# Reading a Helical Minibinder Against an ArsR-Type Domain, One Mutation at a Time

The target is an HTH arsR-type domain-containing protein, and the binder is a minibinder of 85 residues.

Target sequence: MGATKTDLFTKEQNDMANMAKALGHPARIAILQYLVKKNACVCGDLVEELGLAQATTSQHLKELKTAGLIQGTIEGASVCYCIDPKVWKQYQQLFSGFFQDVDLLKSCC

Starting binder sequence: QSIRDIEERLMALIAELERMLDDDELDDEDAGFDLFMRLVDLLDEYERYAERSGRPGESYERIEAMIEELGARFKEVLKRRRRRQ

In silico complex, binder last:
């Protein structure tokens, strides 16, 4: 009991909630900002570059991959990570639509 | 945690991924990718222990080559699956 019921909410509301959950950890934000800054696939030491513990970094990468925000590729005996540009655009569009301007005078109770 | 324990775990994961690639169980791409990520993480752990023991060479290079070959196979399986829809 306690799970969000998908039949109570629109697809867009559920998608927004899942996307927000994927962003809901500072380590994952740091990983994404690093990948955006590099603007390329990054192979190797995200652990060393970001100063995160190796075990938690691997879990955060898995969560970002499951959410679709990053892609993993296989190069030799390594995994490389890149931003998925299609999913990144979807996040941008959905959150931009969600955070529309509000009339602060009308929002006052 | 001995370097030999890590080697045994590496070989077990390699065998498991080999079975997945041979049996078309890679209909679940995420499961295959998760297994390969575990291999890479464990290979990094093996390298660190091997460096401390002063004998990283032949065993590490052999296991790394096995994982590289397995990775190449995995990429080809993924490529074929995506072309089939």
């Amino acid at each position: 009991m306690g799970a969000t019921k998908t039949d109570l909410f629109t697809k867009e509301q559920n998608d927004m909630a899942n996307m927000a959950k994927a962003l809901g950890h500072p380590a994952r934000i740091a990983i994404l900002q690093y990948l955006v800054k590099k603007n390329a696939c990054v192979c190797g030491d995200l652990v060393e570059e970001l100063g995160l513990a190796q075990a938690t970094t691997s879990q955060h990468l898995k969560e970002l991959k499951t959410a679709g925000l990053i892609q993993g590729t296989i190069e030799g005996a390594s995994v490389c990570y890149c931003i998925d540009p299609k999913v990144w655009k979807q996040y941008q569009q959905l959150f931009s639509g969600f955070f529309q301007d509000v009339d602060l005078l009308k929002s006052c109770c | 945690q001995s370097i030999r324990d890590i080697e045994e775990r590496l070989m077990a994961l390699i065998a498991e991924l080999e079975r997945m690639l041979d049996d078309d169980e890679l209909d679940d791409e995420d499961a295959g990718f998760d297994l390969f990520m575990r291999l890479v993480d464990l290979l990094d752990e093996y390298e660190r222990y091997a460096e401390r023991s002063g004998r990283p060479g032949e065993s590490y290079e052999r296991i790394e080559a096995m994982i590289e070959e397995l990775g190449a196979r995995f990429k080809e399986v993924l490529k074929r699956r995506r072309r089939r829809q």

The structures and every change in binding described here were computed, not measured.

## 1. V to I at position 40

The first candidate carried the mutation V to I at position 40, in the binder's helix 2. Its computed binding was about level with that of the starting design, so V40 was kept. In the start, V40 packed on the target's S78. The longer I40 kept that contact and added the neighbouring A77. Elsewhere, binder D41 lost its hydrogen bond to target S58, while binder R82 came to rest on target Q71. The extra greasy contact may simply have been offset by the lost polar one.

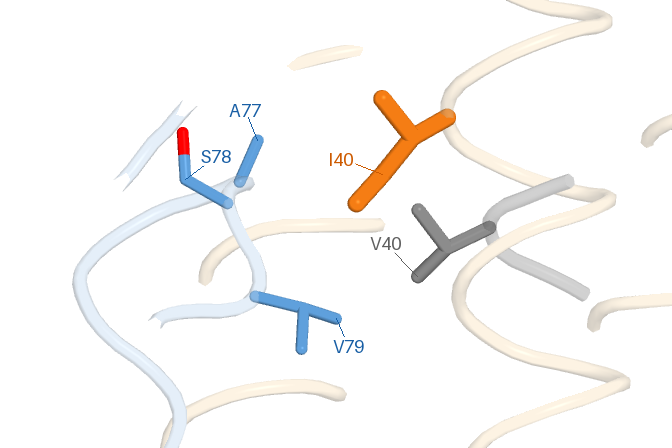
The mutation V to I at position 40, with the old side chain in gray, the new one in orange and target residues A77, S78 and V79 in blue. Only one of the repeated predictions is pictured each time, with dashes for its possible hydrogen bonds; the description keeps to bonds found in a majority of the models.

## 2. D to E at position 41

The next candidate changed D to E at position 41, also in helix 2. By the score it was neither superior nor inferior to the best design so far, still the starting one, and D41 stayed. D41 had made a hydrogen bond to the target's S58. E41 has the same charge on a longer side chain, yet it held no lasting contact with the target. Binder M37 meanwhile gained packing on target V79, which perhaps made up for the loss.

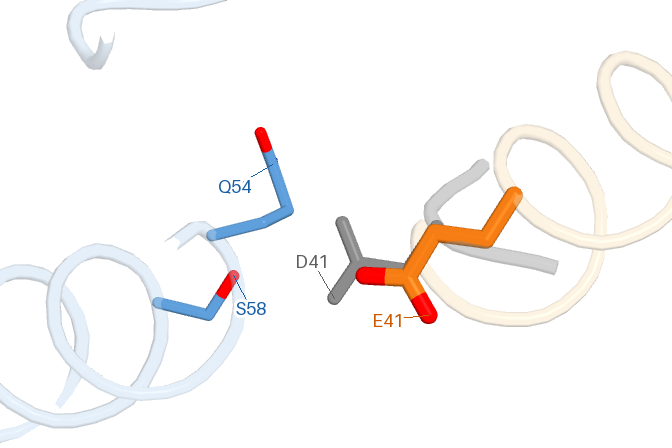
The mutation D to E at position 41, shown with target residues Q54 and S58.

## 3. E to L at position 64

Here the mutation was E to L at position 64, in helix 3 of the binder. The modelled interface neither improved nor deteriorated appreciably, and E64 was retained. E64 had only grazed the target's A77, and L64 did the same. Trading a charge for a greasy side chain probably matters little where the residue has so slight a hold on the target.

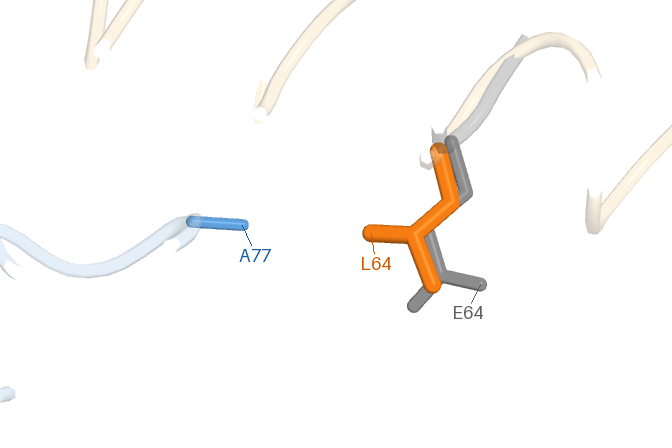
The mutation E to L at position 64 beside target residue A77, with the old binder laid onto the new pose.

## 4. D to N at position 44

This candidate replaced D with N at position 44, in helix 2. It outperformed the starting design in silico, and N44 was carried forward. D44 had made only marginal contact with the target's Q54. N44 touched Q54 just as lightly and also came near D45, an acidic residue in a target loop. N is close to D in size but has no charge, so a likely reason is that the mutation removed a repulsion between two negative side chains.

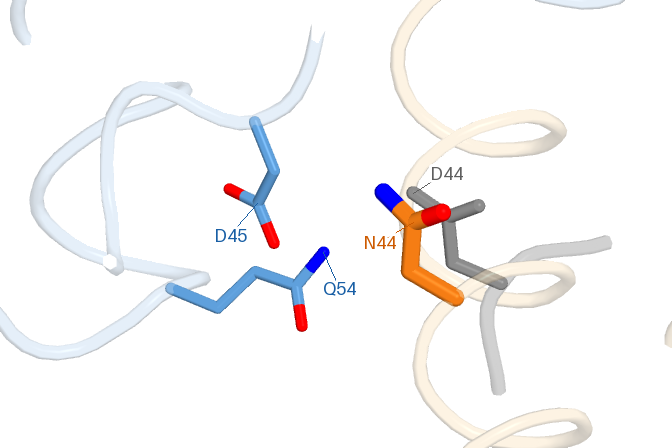
The mutation D to N at position 44, shown with target residues D45 and Q54.

## 5. F to W at position 33

With N44 in place, F became W at position 33, near the start of helix 2. Computed binding went up, and W33 joined the best design so far. F33 had packed on the target's K65, G72, I74 and V79, and W33 covered the same four residues. Around it, binder M37 gained packing on target L61 and Y81, and D41 on S58, while D30 gave up its salt bridge with K65. The larger aromatic ring plausibly offers more surface to this mostly greasy patch, although the shifts nearby may have contributed.

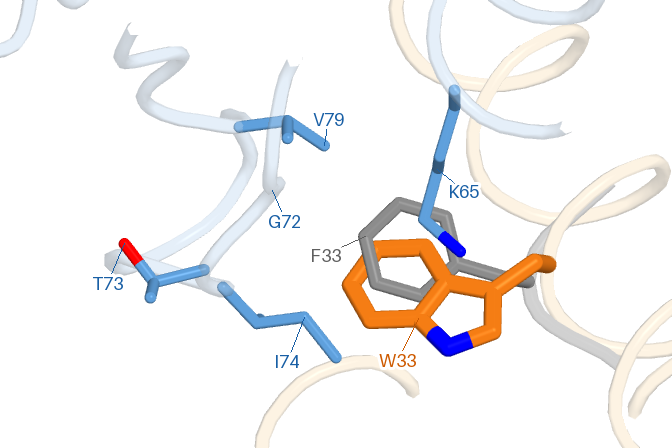
The mutation F to W at position 33, shown with target residues K65, G72, T73, I74 and V79.

## 6. M to W at position 37

The same kind of enlargement was then tried one helical turn along, with M to W at position 37. This candidate underperformed the best design so far in silico, and M37 was kept. M37 had packed on the target's L61, K62 and Y81. W37 held on to K62, reached K65 and made a hydrogen bond to Y81, but lost L61. Three other binder residues also lost packing: D41 on S58, E45 on Q54 and R48 on V47. The bulk of W may have been too much for this spot, disturbing its neighbours.

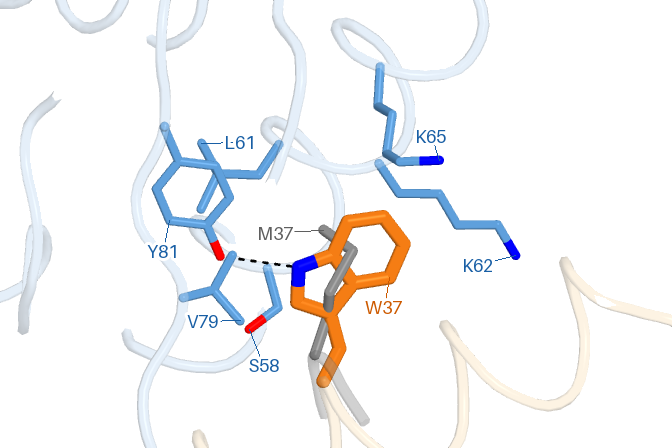
The mutation M to W at position 37, shown with target residues S58, L61, K62, K65, V79 and Y81.

## 7. E to R at position 47

Next, E was changed to R at position 47, towards the end of helix 2. The candidate was expected to be a stronger binder than the best design so far, and R47 was carried forward. E47 had no lasting contact with the target. R47 formed salt bridges with two acidic target residues, D45 and E48. The reversal of charge, from one that D45 and E48 would repel to one they attract, is the probable reason.

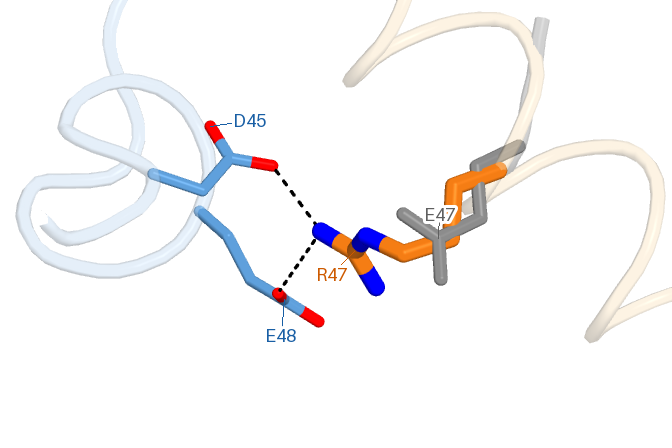
The mutation E to R at position 47, shown with target residues D45 and E48.

## 8. K to W at position 75

This mutation, K to W at position 75, lay in helix 3. The candidate was inferior by the score, and K75 remained. K75 had packed on the target's I74 and made a hydrogen bond to that residue's backbone. W75 still packed on I74 and added T73, but the hydrogen bond was gone. More aromatic surface apparently did not repay the loss of a polar, charged side chain here.

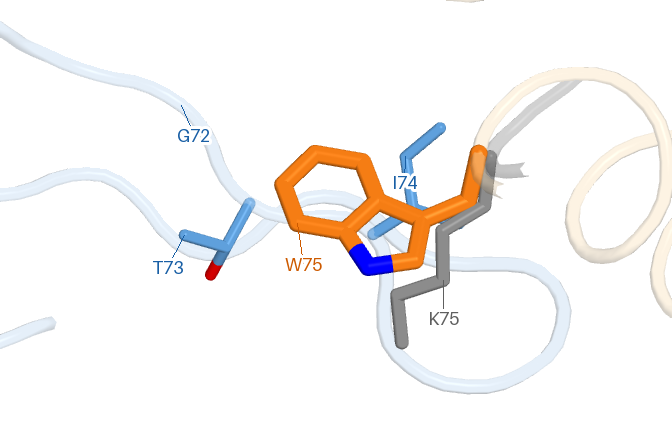
The mutation K to W at position 75, shown with target residues G72, T73 and I74.

## 9. F to D at position 36

In this candidate F gave way to D at position 36, in the middle of helix 2. The modelled interface deteriorated by a large margin, and F36 was kept. F36 had packed on I74 and V79, two greasy residues on the target's strands. With D36 the prediction no longer placed the binder reliably, so its new contacts cannot be read. A small, charged side chain is a poor match for greasy neighbours, which probably accounts for much of the drop.

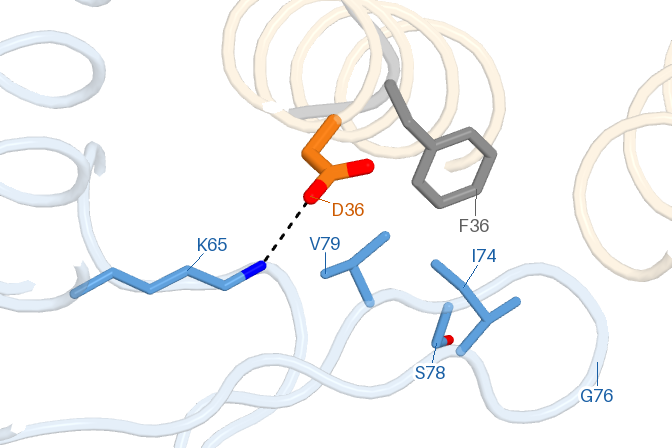
The mutation F to D at position 36, shown with target residues K65, I74, G76, S78 and V79.

## 10. F to H at position 36 and E to L at position 45

Two mutations came together here, F to H at position 36 and E to L at position 45, both in helix 2. The pair was expected to be a weaker binder than the best design so far, and neither was adopted. H36 still packed on the target's I74 but lost V79, whereas L45 kept the packing on Q54 that E45 had made. The more polar H may suit the greasy patch less well than F, but the shares of the two mutations cannot be separated.

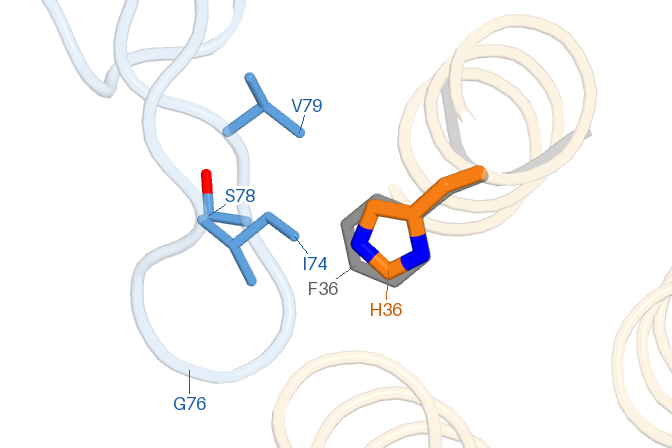
The mutation F to H at position 36, shown with target residues I74, G76, S78 and V79.

## 11. E to K at position 68

At position 68 in helix 3, E was exchanged for K. Computed binding hardly moved despite the reversed charge, and E68 stayed. E68 had packed on G76 and A77 in a target loop; K68 kept G76 and let go of A77, while binder W33 picked up packing on target T73. Neither loop residue has a charged side chain, which may be why the sign of the charge counted for so little.

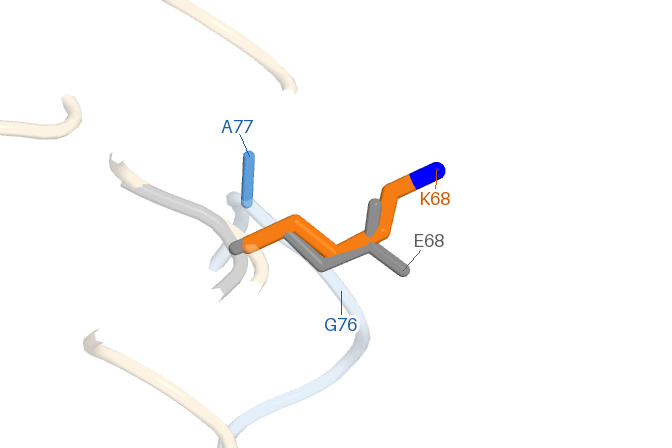
The mutation E to K at position 68, shown with target residues G76 and A77.

## 12. R to N at position 48 and F to I at position 74

This candidate combined R to N at position 48, in helix 2, with F to I at position 74, in helix 3. It was far inferior by the score, and both original residues were retained. R48 had made a salt bridge with the target's D45, packed on V47 and E48, and hydrogen-bonded to Q54; N48 merely brushed Q54. The binder's new I74 still packed on the target's own I74, as F74 had. Binder M37 also lost L61 and K62. Losing the long, positive R48 is a plausible cause, but the pair alone cannot prove it.

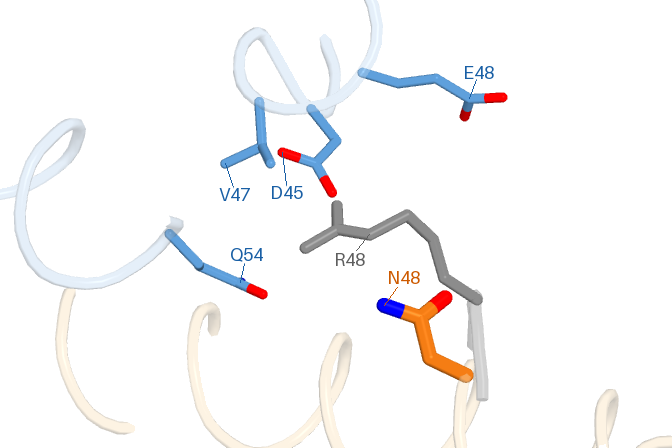
The mutation R to N at position 48, shown with target residues D45, V47, E48 and Q54.

## 13. V to A at position 40 and L to T at position 42

Two helix 2 mutations were made at once, V to A at position 40 and L to T at position 42. Together they outperformed the best design so far in silico, and both were carried forward. A40 kept V40's packing on the target's S78, and position 42 had no lasting target contact before or after. Binder F36 gained A77, but W33 lost V79, E68 lost A77, and K75 lost its hydrogen bond to the backbone of I74. These contacts do not explain the gain, nor do they show which mutation brought it.

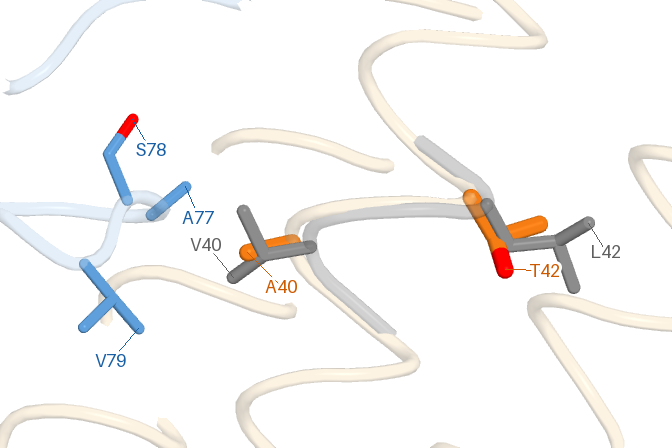
The mutations V to A at position 40 and L to T at position 42, shown with target residues A77, S78 and V79.

## 14. R to F at position 48

Position 48 was now changed alone, from R to F. Computed binding went down steeply, and R48 stayed. F48 kept none of R48's contacts with the target's D45, V47, E48 and Q54, and the neighbouring R47 lost its salt bridges with D45 and E48 as well. An uncharged aromatic ring cannot replace a positive charge beside two acids, which likely explains the fall.

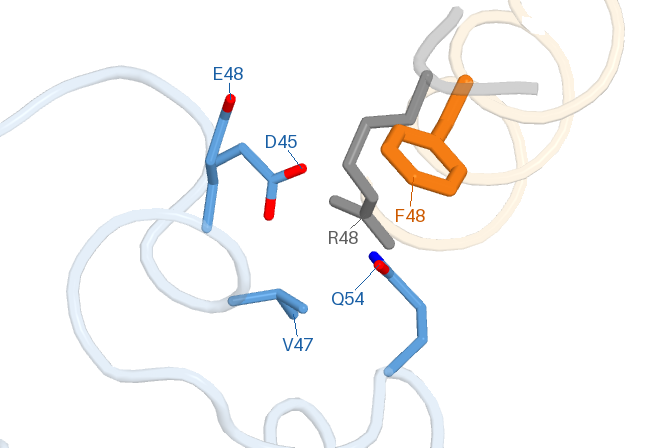
The mutation R to F at position 48, shown with target residues D45, V47, E48 and Q54.

## 15. E to A at position 68

Position 68 came up again, this time with E to A. The score was practically unchanged, and E68 was kept. E68 had been packing on the target's G76; the much smaller A68 packed on both G76 and A77. It seems that neither charge nor length is needed at this point.

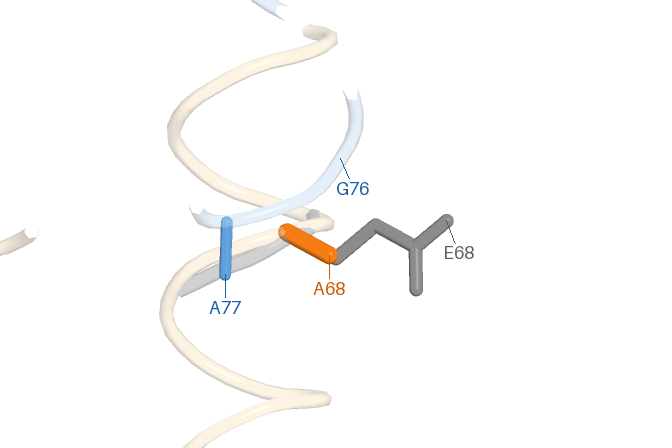
The mutation E to A at position 68, shown with target residues G76 and A77.

## 16. F to S at position 74 and K to F at position 75

The last candidate paired F to S at position 74 with K to F at position 75, both in helix 3. It was expected to be a much weaker binder, and neither mutation was taken up. S74 scarcely met the target's I74, on which F74 had packed, while F75 still packed there as K75 had. The loss of greasy surface at position 74 may well have hurt, but the effects of the two mutations were not separated.

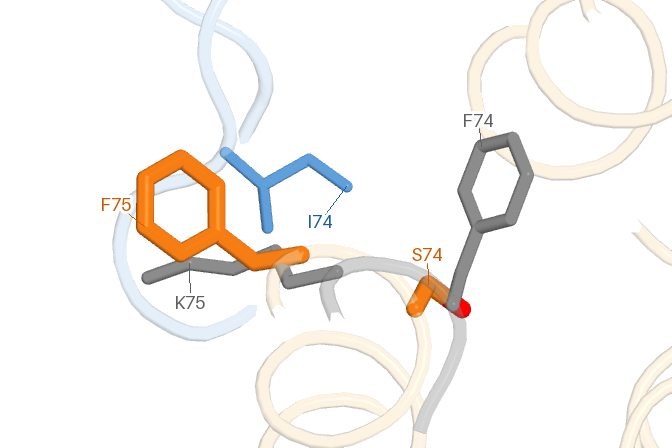
The mutations F to S at position 74 and K to F at position 75, shown with target residue I74.

## The best design

The best design overall is the candidate from trial 13, which carries N44, W33, R47, A40 and T42. Its predicted binding is far better than that of the starting design, and its modelled interface is confident.

Final binder sequence: QSIRDIEERLMALIAELERMLDDDELDDEDAGWDLFMRLADTLNEYRRYAERSGRPGESYERIEAMIEELGARFKEVLKRRRRRQ

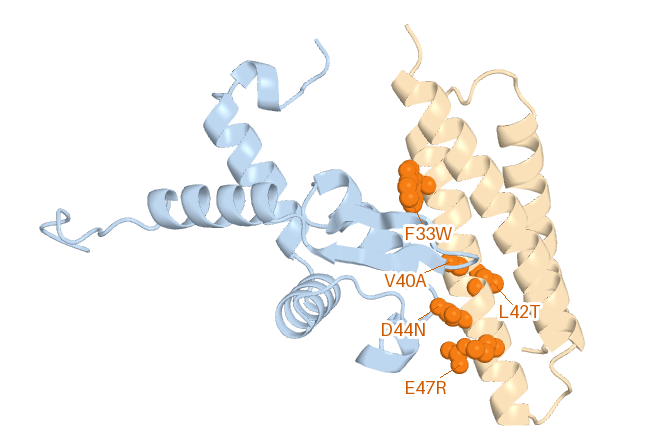
The whole final complex, with the target in pale blue, the binder in pale orange and the side chains that differ from the start as orange spheres.

## What this target wants from a binder

The predictions favor a greasy centre on helix 2. W33 and F36 cover the target's I74 and its surroundings, and M37 reaches L61 and Y81. Large aromatics are not welcome everywhere: W was favored at position 33 but not at 37 or 75. At position 36, D was strongly disfavored, and H also scored worse, though alongside another mutation.

At the far end of helix 2, the target's D45 and E48 call for positive charge. R47 and R48 supply it, and replacing R48 with F alone was very costly. Nearby, neutral N44 was favored over D44, so acids facing D45 are best avoided.

On helix 3, K75 was preferred to W. F74 probably helps by packing on the target's I74, but it was only ever changed together with another residue. Small A40 is compatible with S78, although its benefit cannot be told apart from that of T42.

Other positions look tolerant. E, K and A scored alike at 68, E and L at 64, and D and E at 41. Such places offer freedom to adjust other properties of the binder, with little predicted cost to binding.